A phenylalanine sits on a loop of this target directly after two acidic residues, an aspartate and a glutamate, so a greasy aromatic ring and two negative charges lie side by side. The target is a DUF3846 domain-containing protein from Clostridia, and the binder is a nanobody of 125 residues. No binding measurement supports any ranking given here: structures and outcomes alike were computed. Numbering simply counts along each chain shown, so the nanobody positions follow no antibody scheme.

Target sequence: MIVLKKEPGKDPVLTDIDNTLEAFQKNVGGYIETVTLTEELMIVCNEEGRIQSLPYNCTVMNADFYGTILIAGIDGDEFTDVPTTTAKFFSKLVQVKGNE

Starting nanobody: QVQLVESGGGSVQAGGSLRLSCAASGYTDNIYTTGWFRQAPGKEREGVAALRWRDGSTYYADSVKGRFTVSLDNAKNTVYLQMNSLKPEDTALYYCAATKPHFRVNTDPSEYQYWGQGTQVTVSA

In silico complex, binder last:
Amino acid sequence: MIVLKKEPGKDPVLTDIDNTLEAFQKNVGGYIETVTLTEELMIVCNEEGRIQSLPYNCTVMNADFYGTILIAGIDGDEFTDVPTTTAKFFSKLVQVKGNE
Amino acid sequence: QVQLVESGGGSVQAGGSLRLSCAASGYTDNIYTTGWFRQAPGKEREGVAALRWRDGSTYYADSVKGRFTVSLDNAKNTVYLQMNSLKPEDTALYYCAATKPHFRVNTDPSEYQYWGQGTQVTVSA
């Protein structure tokens, strides 16, 4: 499935990953947590990113994220591909505090 | 952090019934998929049943279809496994597990990130 992958200090990139818990966990570096971005998009992040001392990544809608995050599409309740325009959309919402 | 606590295990004779409970705590969005797994001595852990909380979608292993029923009490964040017509082959340590609901409902243990400690079910001939 196609997700938008945002790593600390890097631009977001459309990435093909397996639609499995293992693939999501490998990308975020631990147990996953989800944060609603829109009714069609969801942020997937490390459940304990701040506690595990993962590097600060970015801020989205006043929430800080640590470590690698993914943006996945949502169709009903299930993960699906993101549109190819997702990187441009996300760039309008994301902030990187301290220019990092 | 989700914590899961199983209860309701015990000993029964073949043909009997038990109801297992899986109480979840430590998470506030109240939307999960719960799976029931079992492991008999000397065997691999196997999936038994699963339920997605939001839409009630279920999955059952062929060996338990028609005998076991999974259900949710959303107000208590508790999933039940009603086990009827129990057989000696159902003897195992039973685990509940939970994961985010955004994956297809299944009984693959690798798809579950939170696990309980297990409750023993023993079925005598």

The phenylalanine is F79 of the target, and the acids before it are D77 and E78. Around them lie the strand residues I32, E33 and T34, the helix residues L21, F24 and Q25, and a second acidic pair, E47 and E48. In the starting model, the binder's CDR2 arginines R52 and R54 formed salt bridges with E78 and D77. Its long CDR3 did most of the remaining work. K100 paired with E33, H102 and F103 lay against F79, Q113 hydrogen-bonded around Y31 and I32, and Y114 reached E47. Each candidate below changed the working design, meaning the best one so far, and took its place only if clearly superior by the score.

The first candidate was Q113R, in CDR3. It was far inferior by the score to the working design, which stayed as it was. The binder's Q113 had touched target residues L21 and Y31, and its side chain had hydrogen-bonded to Q25 and to the backbone of I32, while its own backbone bonded to Y31. With R113 the model no longer placed the binder with confidence. Arginine's greater size and positive charge probably did not suit a spot filled by a neutral amide.

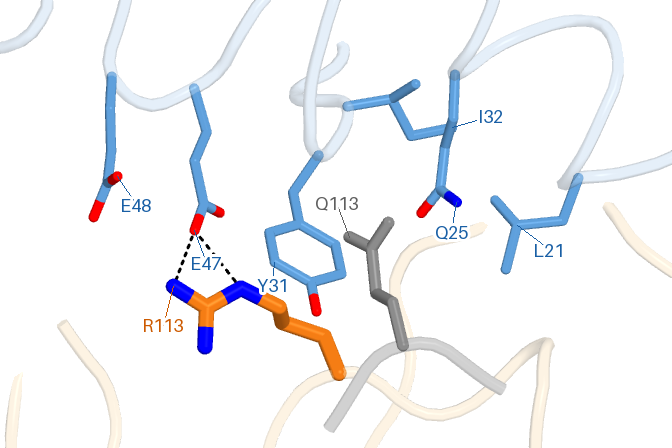
Q113R in close-up, with the old side chain in gray, the new one in orange and target residues L21, Q25, Y31, I32, E47 and E48 in blue. Dashes in these pictures mark polar contacts in a single prediction; the description keeps to bonds found in a majority of the models.

Y112H came next, one position earlier in CDR3. The replacement was expected to hurt. Both Y112 and H112 made only marginal contact with the target's L21, so the local contacts say little. Larger shifts appeared elsewhere: R52 lost its salt bridge with E78 and R54 lost its contact and salt bridge with D77, while R104 came to rest on E78. The weaker pairing with the acids may account for the result.

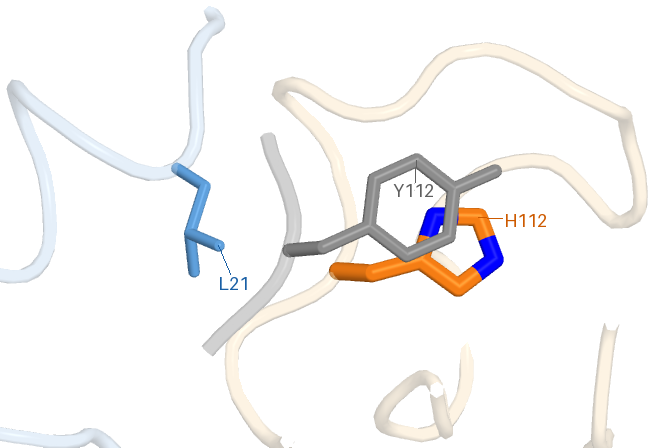
Y112H beside target residue L21.

At the same position, Y112L was also inferior by the score, and the working design was kept. Leucine removes both the aromatic ring and the hydroxyl of tyrosine. The model gave no dependable placement for the new complex, so there are no new contacts to compare. Since Y112 itself had only grazed L21, direct contact does not explain the loss.

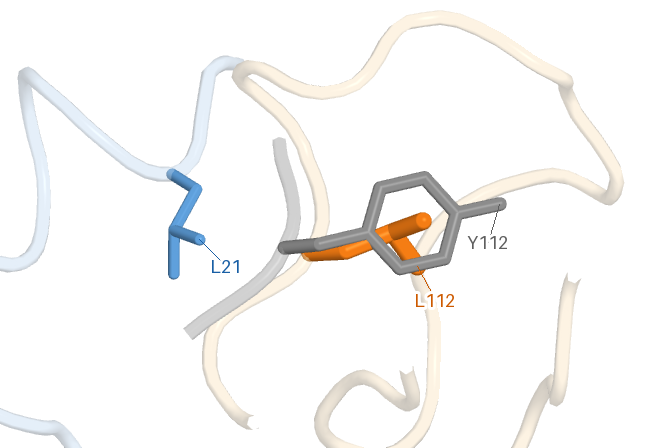
Y112L beside target residue L21.

Q113L returned to the neighboring position, and by the score it was far inferior. Leucine is close to glutamine in size but nonpolar, so it cannot replace the side-chain hydrogen bonds to Q25 and to the backbone of I32. That lost polarity is the likely reason, although the predicted complex was too uncertain to show where L113 would settle.

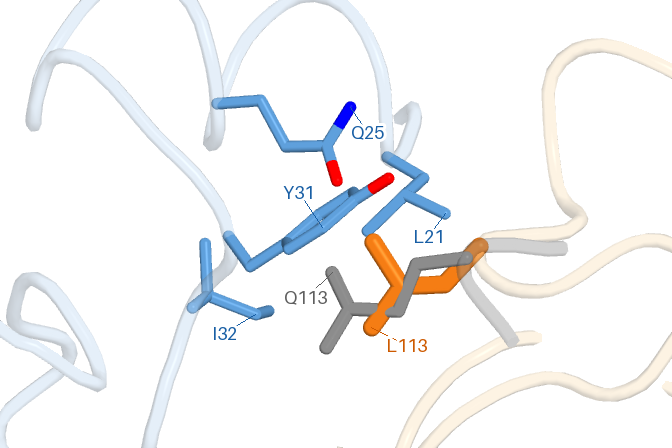
Q113L among target residues L21, Q25, Y31 and I32.

In Q113I the same glutamine gave way to a branched nonpolar side chain. This candidate too was expected to hurt badly. Isoleucine, like leucine, offers nothing to hydrogen-bond with Q25 or the I32 backbone, and again no trustworthy arrangement of the complex emerged. The working design remained the starting sequence.

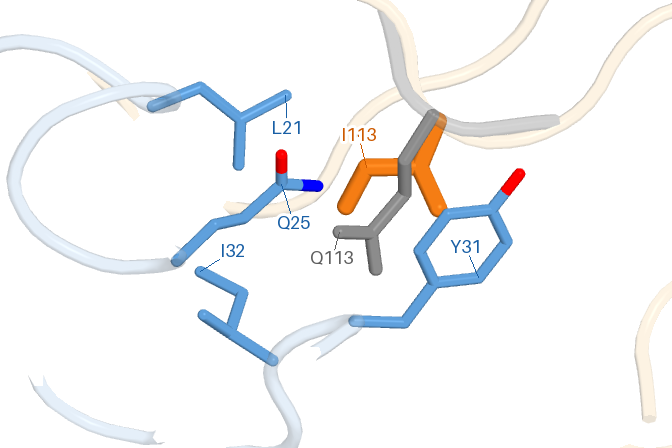
Q113I laid onto the earlier design's pose, with target residues L21, Q25, Y31 and I32.

Attention moves to CDR2 with R54K. By the score it was about level with the working design, which was therefore retained. R54 had rested on D77 and formed a salt bridge with it; K54 held no steady contact. R52 also lost its salt bridge with E78, F103 its contact with T20, and E111 its hydrogen bond to the backbone of L21, while K100 gained a salt bridge with E47. Lysine keeps arginine's positive charge, which may be why the outcome barely moved despite these losses.

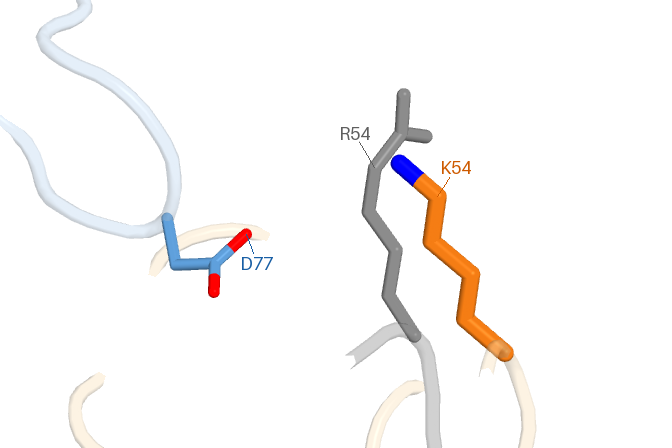
R54K beside target residue D77.

K100P replaced a charged CDR3 residue that had touched I32 and formed a salt bridge with E33. It was far superior by the score and became the working design. P100 gave up the salt bridge but kept its contact with I32. Around it, N30 gained a hydrogen bond to the backbone of I32, Y32 settled against D77, and P101 against T34. A compact nonpolar side chain plausibly suits I32 better than a long charged one, and the new neighboring contacts may have contributed.

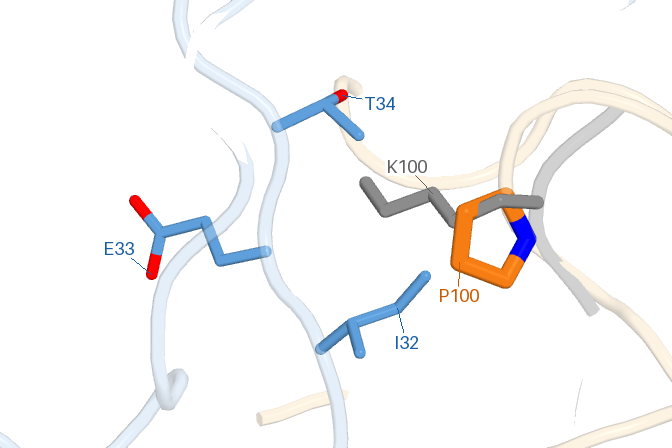
K100P with target residues I32, E33 and T34.

With P100 now in place, Q113F was tried. It was expected to hurt severely. In this working design Q113 still bonded to Q25, Y31 and the backbone of I32, and it touched I32 as well as L21 and Y31. Phenylalanine is larger and cannot form the side-chain hydrogen bonds, a likely reason that the complex could no longer be modelled with confidence.

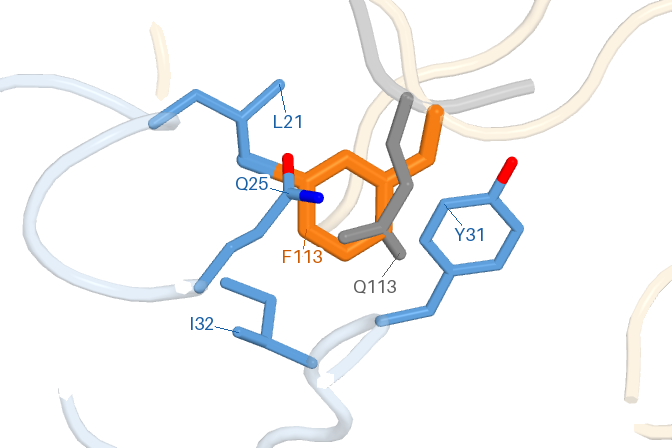
Q113F among target residues L21, Q25, Y31 and I32.

R54Y put an aromatic side chain where CDR2 had offered a positive charge. The candidate was inferior by the score, and the P100 design was carried on. R54 had formed a salt bridge with D77, whereas Y54 made no lasting contact with the target; a new contact between P100 and L21 did not make up the difference. Beside an acid, the loss of positive charge is the simplest explanation, and it agrees with the near-neutral result for lysine.

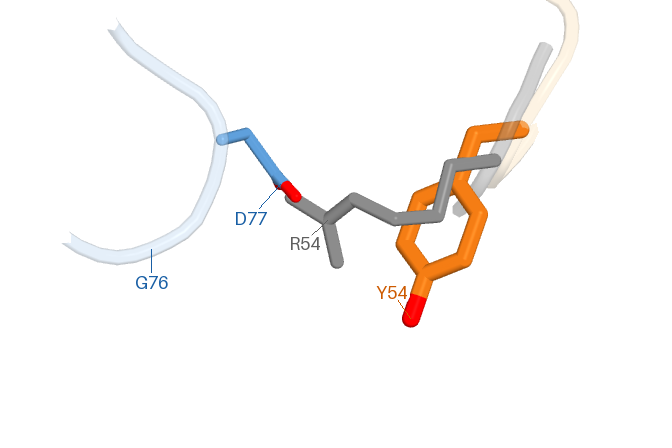
R54Y near target residues G76 and D77.

Y112F is the mildest change possible at that position, since it removes only the tyrosine hydroxyl. It was probably inferior by the score, a less certain verdict than those on histidine and leucine. F112 grazed L21 just as Y112 had. Elsewhere, P101 lost its contact with T34 and Q113 its contact with I32. The hydroxyl may matter, but nothing in the contacts shows what it does.

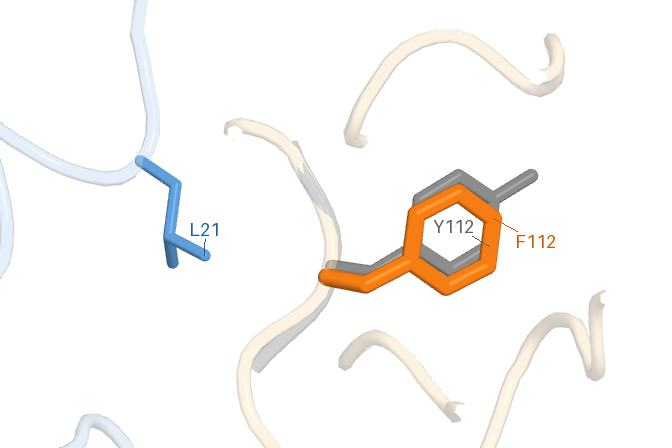
Y112F beside target residue L21.

In CDR1, Y32E placed a negative charge near D77. The score hardly changed, so the working design stayed. Y32 had rested against D77, while E32 only brushed it, and P100 picked up a contact with L21. Two like charges would be expected to repel, yet no clear penalty appeared, and the contacts do not settle why.

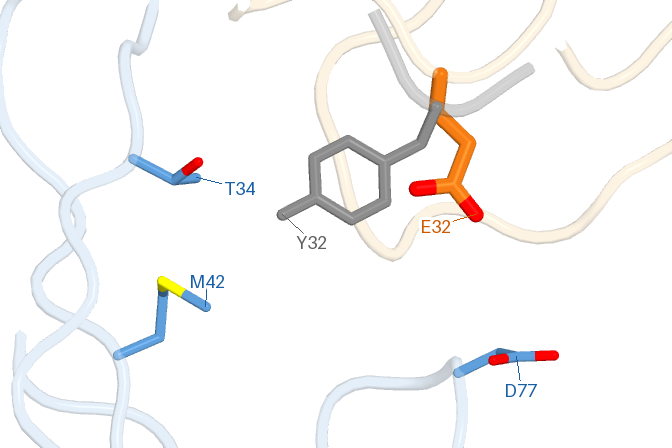
Y32E with target residues T34, M42 and D77.

E111F exchanged an acidic CDR3 residue for an aromatic one. No real difference from the working design was predicted. E111 had made slight contact with T20 and L21; F111 lay more firmly against T20. P100 also gained a contact with L21 and H102 a hydrogen bond to D77, but P101 lost T34. These gains and losses may simply have offset one another.

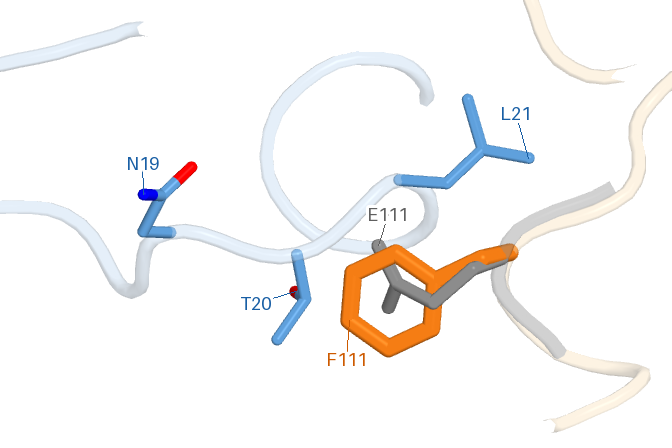
E111F with target residues N19, T20 and L21.

F103R altered a residue with one of the broadest contacts in CDR3. Its score was about equal to that of the working design, and the phenylalanine was kept. F103 had covered T20, L21, F24, I32 and F79. R103 gave up all five, resting instead on N19 and hydrogen-bonding to its backbone. A polar contact seems to have compensated for a good deal of lost nonpolar contact, though the contacts alone would not have foretold so even a result.

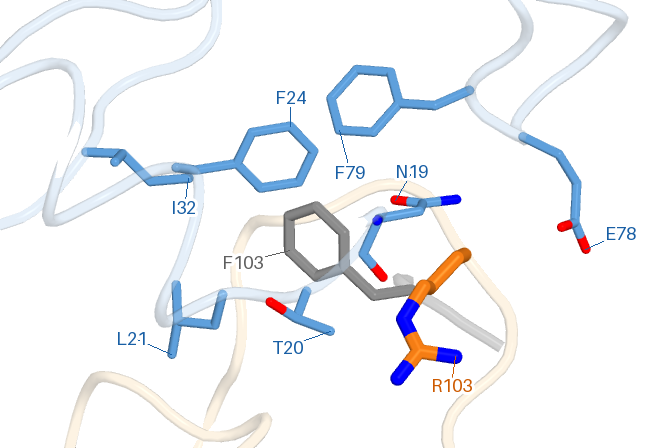
F103R with target residues N19, T20, L21, F24, I32, E78 and F79.

P101A, next to the P100 already carried, was far superior by the score and joined it in the working design. The contacts do not explain so large a gain. P101 had rested on T34, whereas A101 only skimmed L21, I32 and F79, and F103 lost its contact with I32. At most, the result suggests that a small side chain is comfortable in this crowded stretch of the loop.

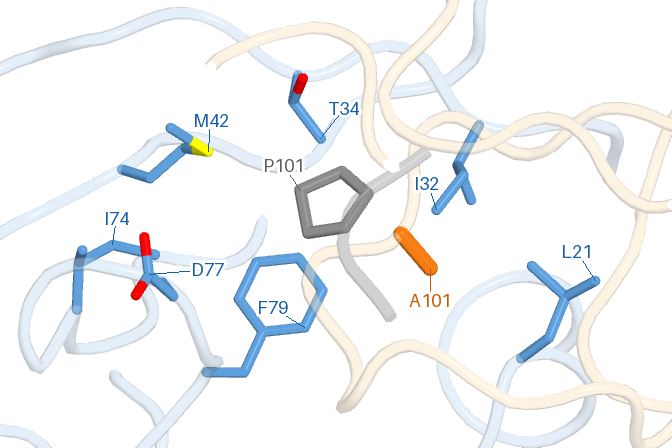
P101A with target residues L21, I32, T34, M42, I74, D77 and F79.

A101Q then tested a longer, polar side chain in the same place. It was expected to hurt, and alanine was retained. Q101 actually made more contact than A101, lying against F24 and F79, and E111 gained a hydrogen bond to the backbone of L21. Y32, however, lost its hydrogen bond to the backbone of D77. Glutamine's bulk and polarity may fit poorly beside two aromatic rings, even where it touches them.

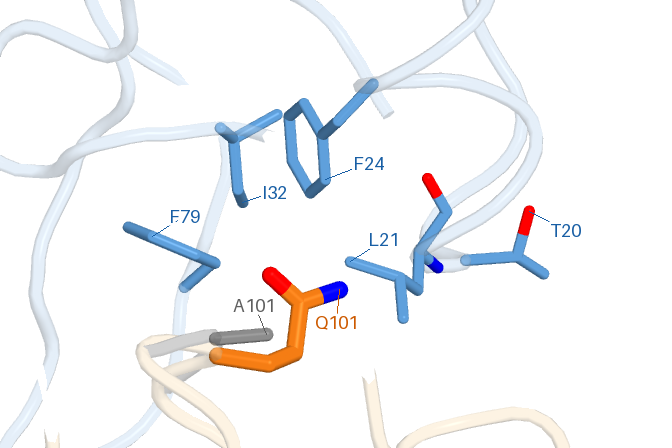
A101Q with target residues T20, L21, F24, I32 and F79.

Q113F was tried again, now with both P100 and A101 present. Once more it was far inferior by the score. Q113 had kept its side-chain bonds to Q25 and the I32 backbone, along with its own backbone bond to Y31, and the model again lost a reliable placement when phenylalanine took over. The two changes carried forward had not made this position any more tolerant of a large nonpolar ring.

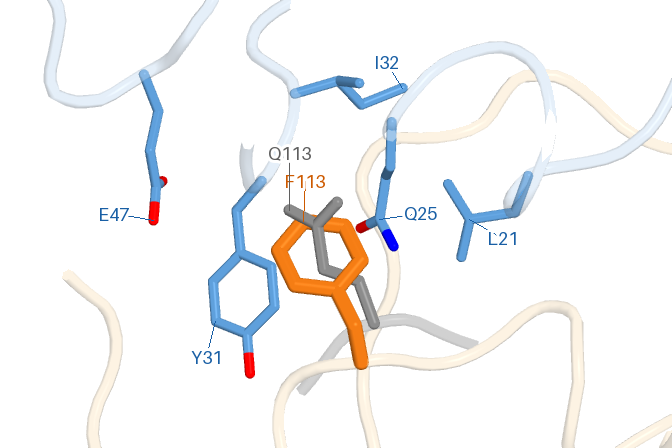
Q113F in the P100 and A101 background, with target residues L21, Q25, Y31, I32 and E47.

A101G removed the last of the side chain at position 101. The replacement was expected to hurt greatly. G101 only brushed D77, and losses spread through CDR1: Y27 left E33, N30 lost its hydrogen bond to the backbone of I32, and Y32 lost its bond to the backbone of D77. R52 gained contact and a salt bridge with E78, and R54 touched D77, but that did not compensate. Glycine has no side chain, so even alanine's small methyl group appears to be useful here.

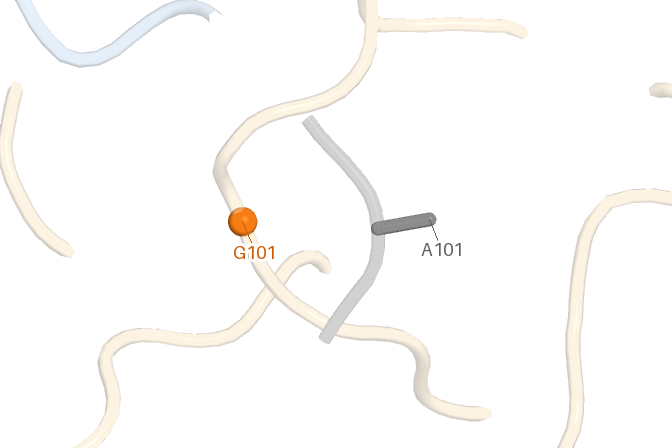
A101G, with the old binder laid onto the new pose; no target residue lies close enough to be drawn.

Y27L changed a CDR1 residue that had rested against E33. By the score it was far inferior, leaving the working design in place. L27 made no steady contact with the target. N30 exchanged its bond to the I32 backbone for contact and a hydrogen bond with T34, Y32 lost its bond to the backbone of D77, and R52 switched its salt bridge from D77 to E78. A nonpolar leucine probably suits the charged E33 less well than tyrosine, which has a polar hydroxyl.

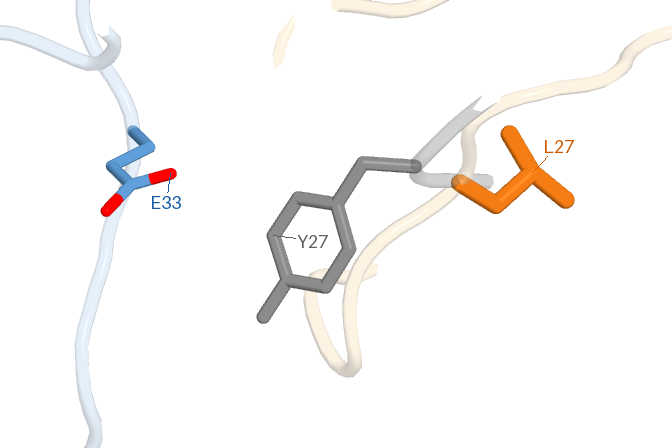
Y27L beside target residue E33.

The best design overall was therefore the starting nanobody with K100P/P101A, far superior to the start by the score and with a confidently predicted interface.

Final nanobody: QVQLVESGGGSVQAGGSLRLSCAASGYTDNIYTTGWFRQAPGKEREGVAALRWRDGSTYYADSVKGRFTVSLDNAKNTVYLQMNSLKPEDTALYYCAATPAHFRVNTDPSEYQYWGQGTQVTVSA

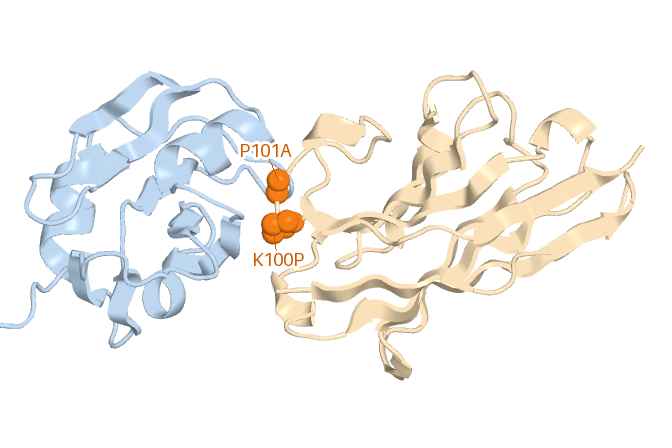
The whole final complex, with the target in pale blue, the binder in pale orange and the side chains that differ from the start shown as orange spheres.

What this target wants from a binder, as far as the predictions go, is precise polarity at one edge and compact, well-chosen side chains in the middle. They favor glutamine at 113 most consistently: arginine, leucine, isoleucine and phenylalanine all fared far worse there, so charge, bulk and purely nonpolar side chains are best avoided. Tyrosine is favored at 112, where histidine and leucine lost ground and phenylalanine probably did, for reasons the contacts leave open.

Facing the target's acids, a positive charge is favored at 54, since lysine held level with arginine while tyrosine did not. R52 and R104 also formed salt bridges with D77 and E78 in the final model, but neither was varied. The binder's own D55 lies close to D77 with a like charge, an untested weak point.

In the center, the predictions favor proline over lysine at 100, against I32, despite the lost salt bridge with E33. At 101 they favor alanine: proline and glutamine were inferior, and glycine much more so. Tyrosine at 27 is preferred to leucine beside E33.

Other positions were more forgiving. Glutamate at 32, phenylalanine at 111 and arginine at 103 each came out about even, although all three were judged before alanine entered at 101. H102 against F79 and Y114 at E47 persisted in the final model, but their importance rests on contacts alone. More contact did not reliably mean a better prediction, as glutamine at 101 showed, so counting touches is a poor guide to this site.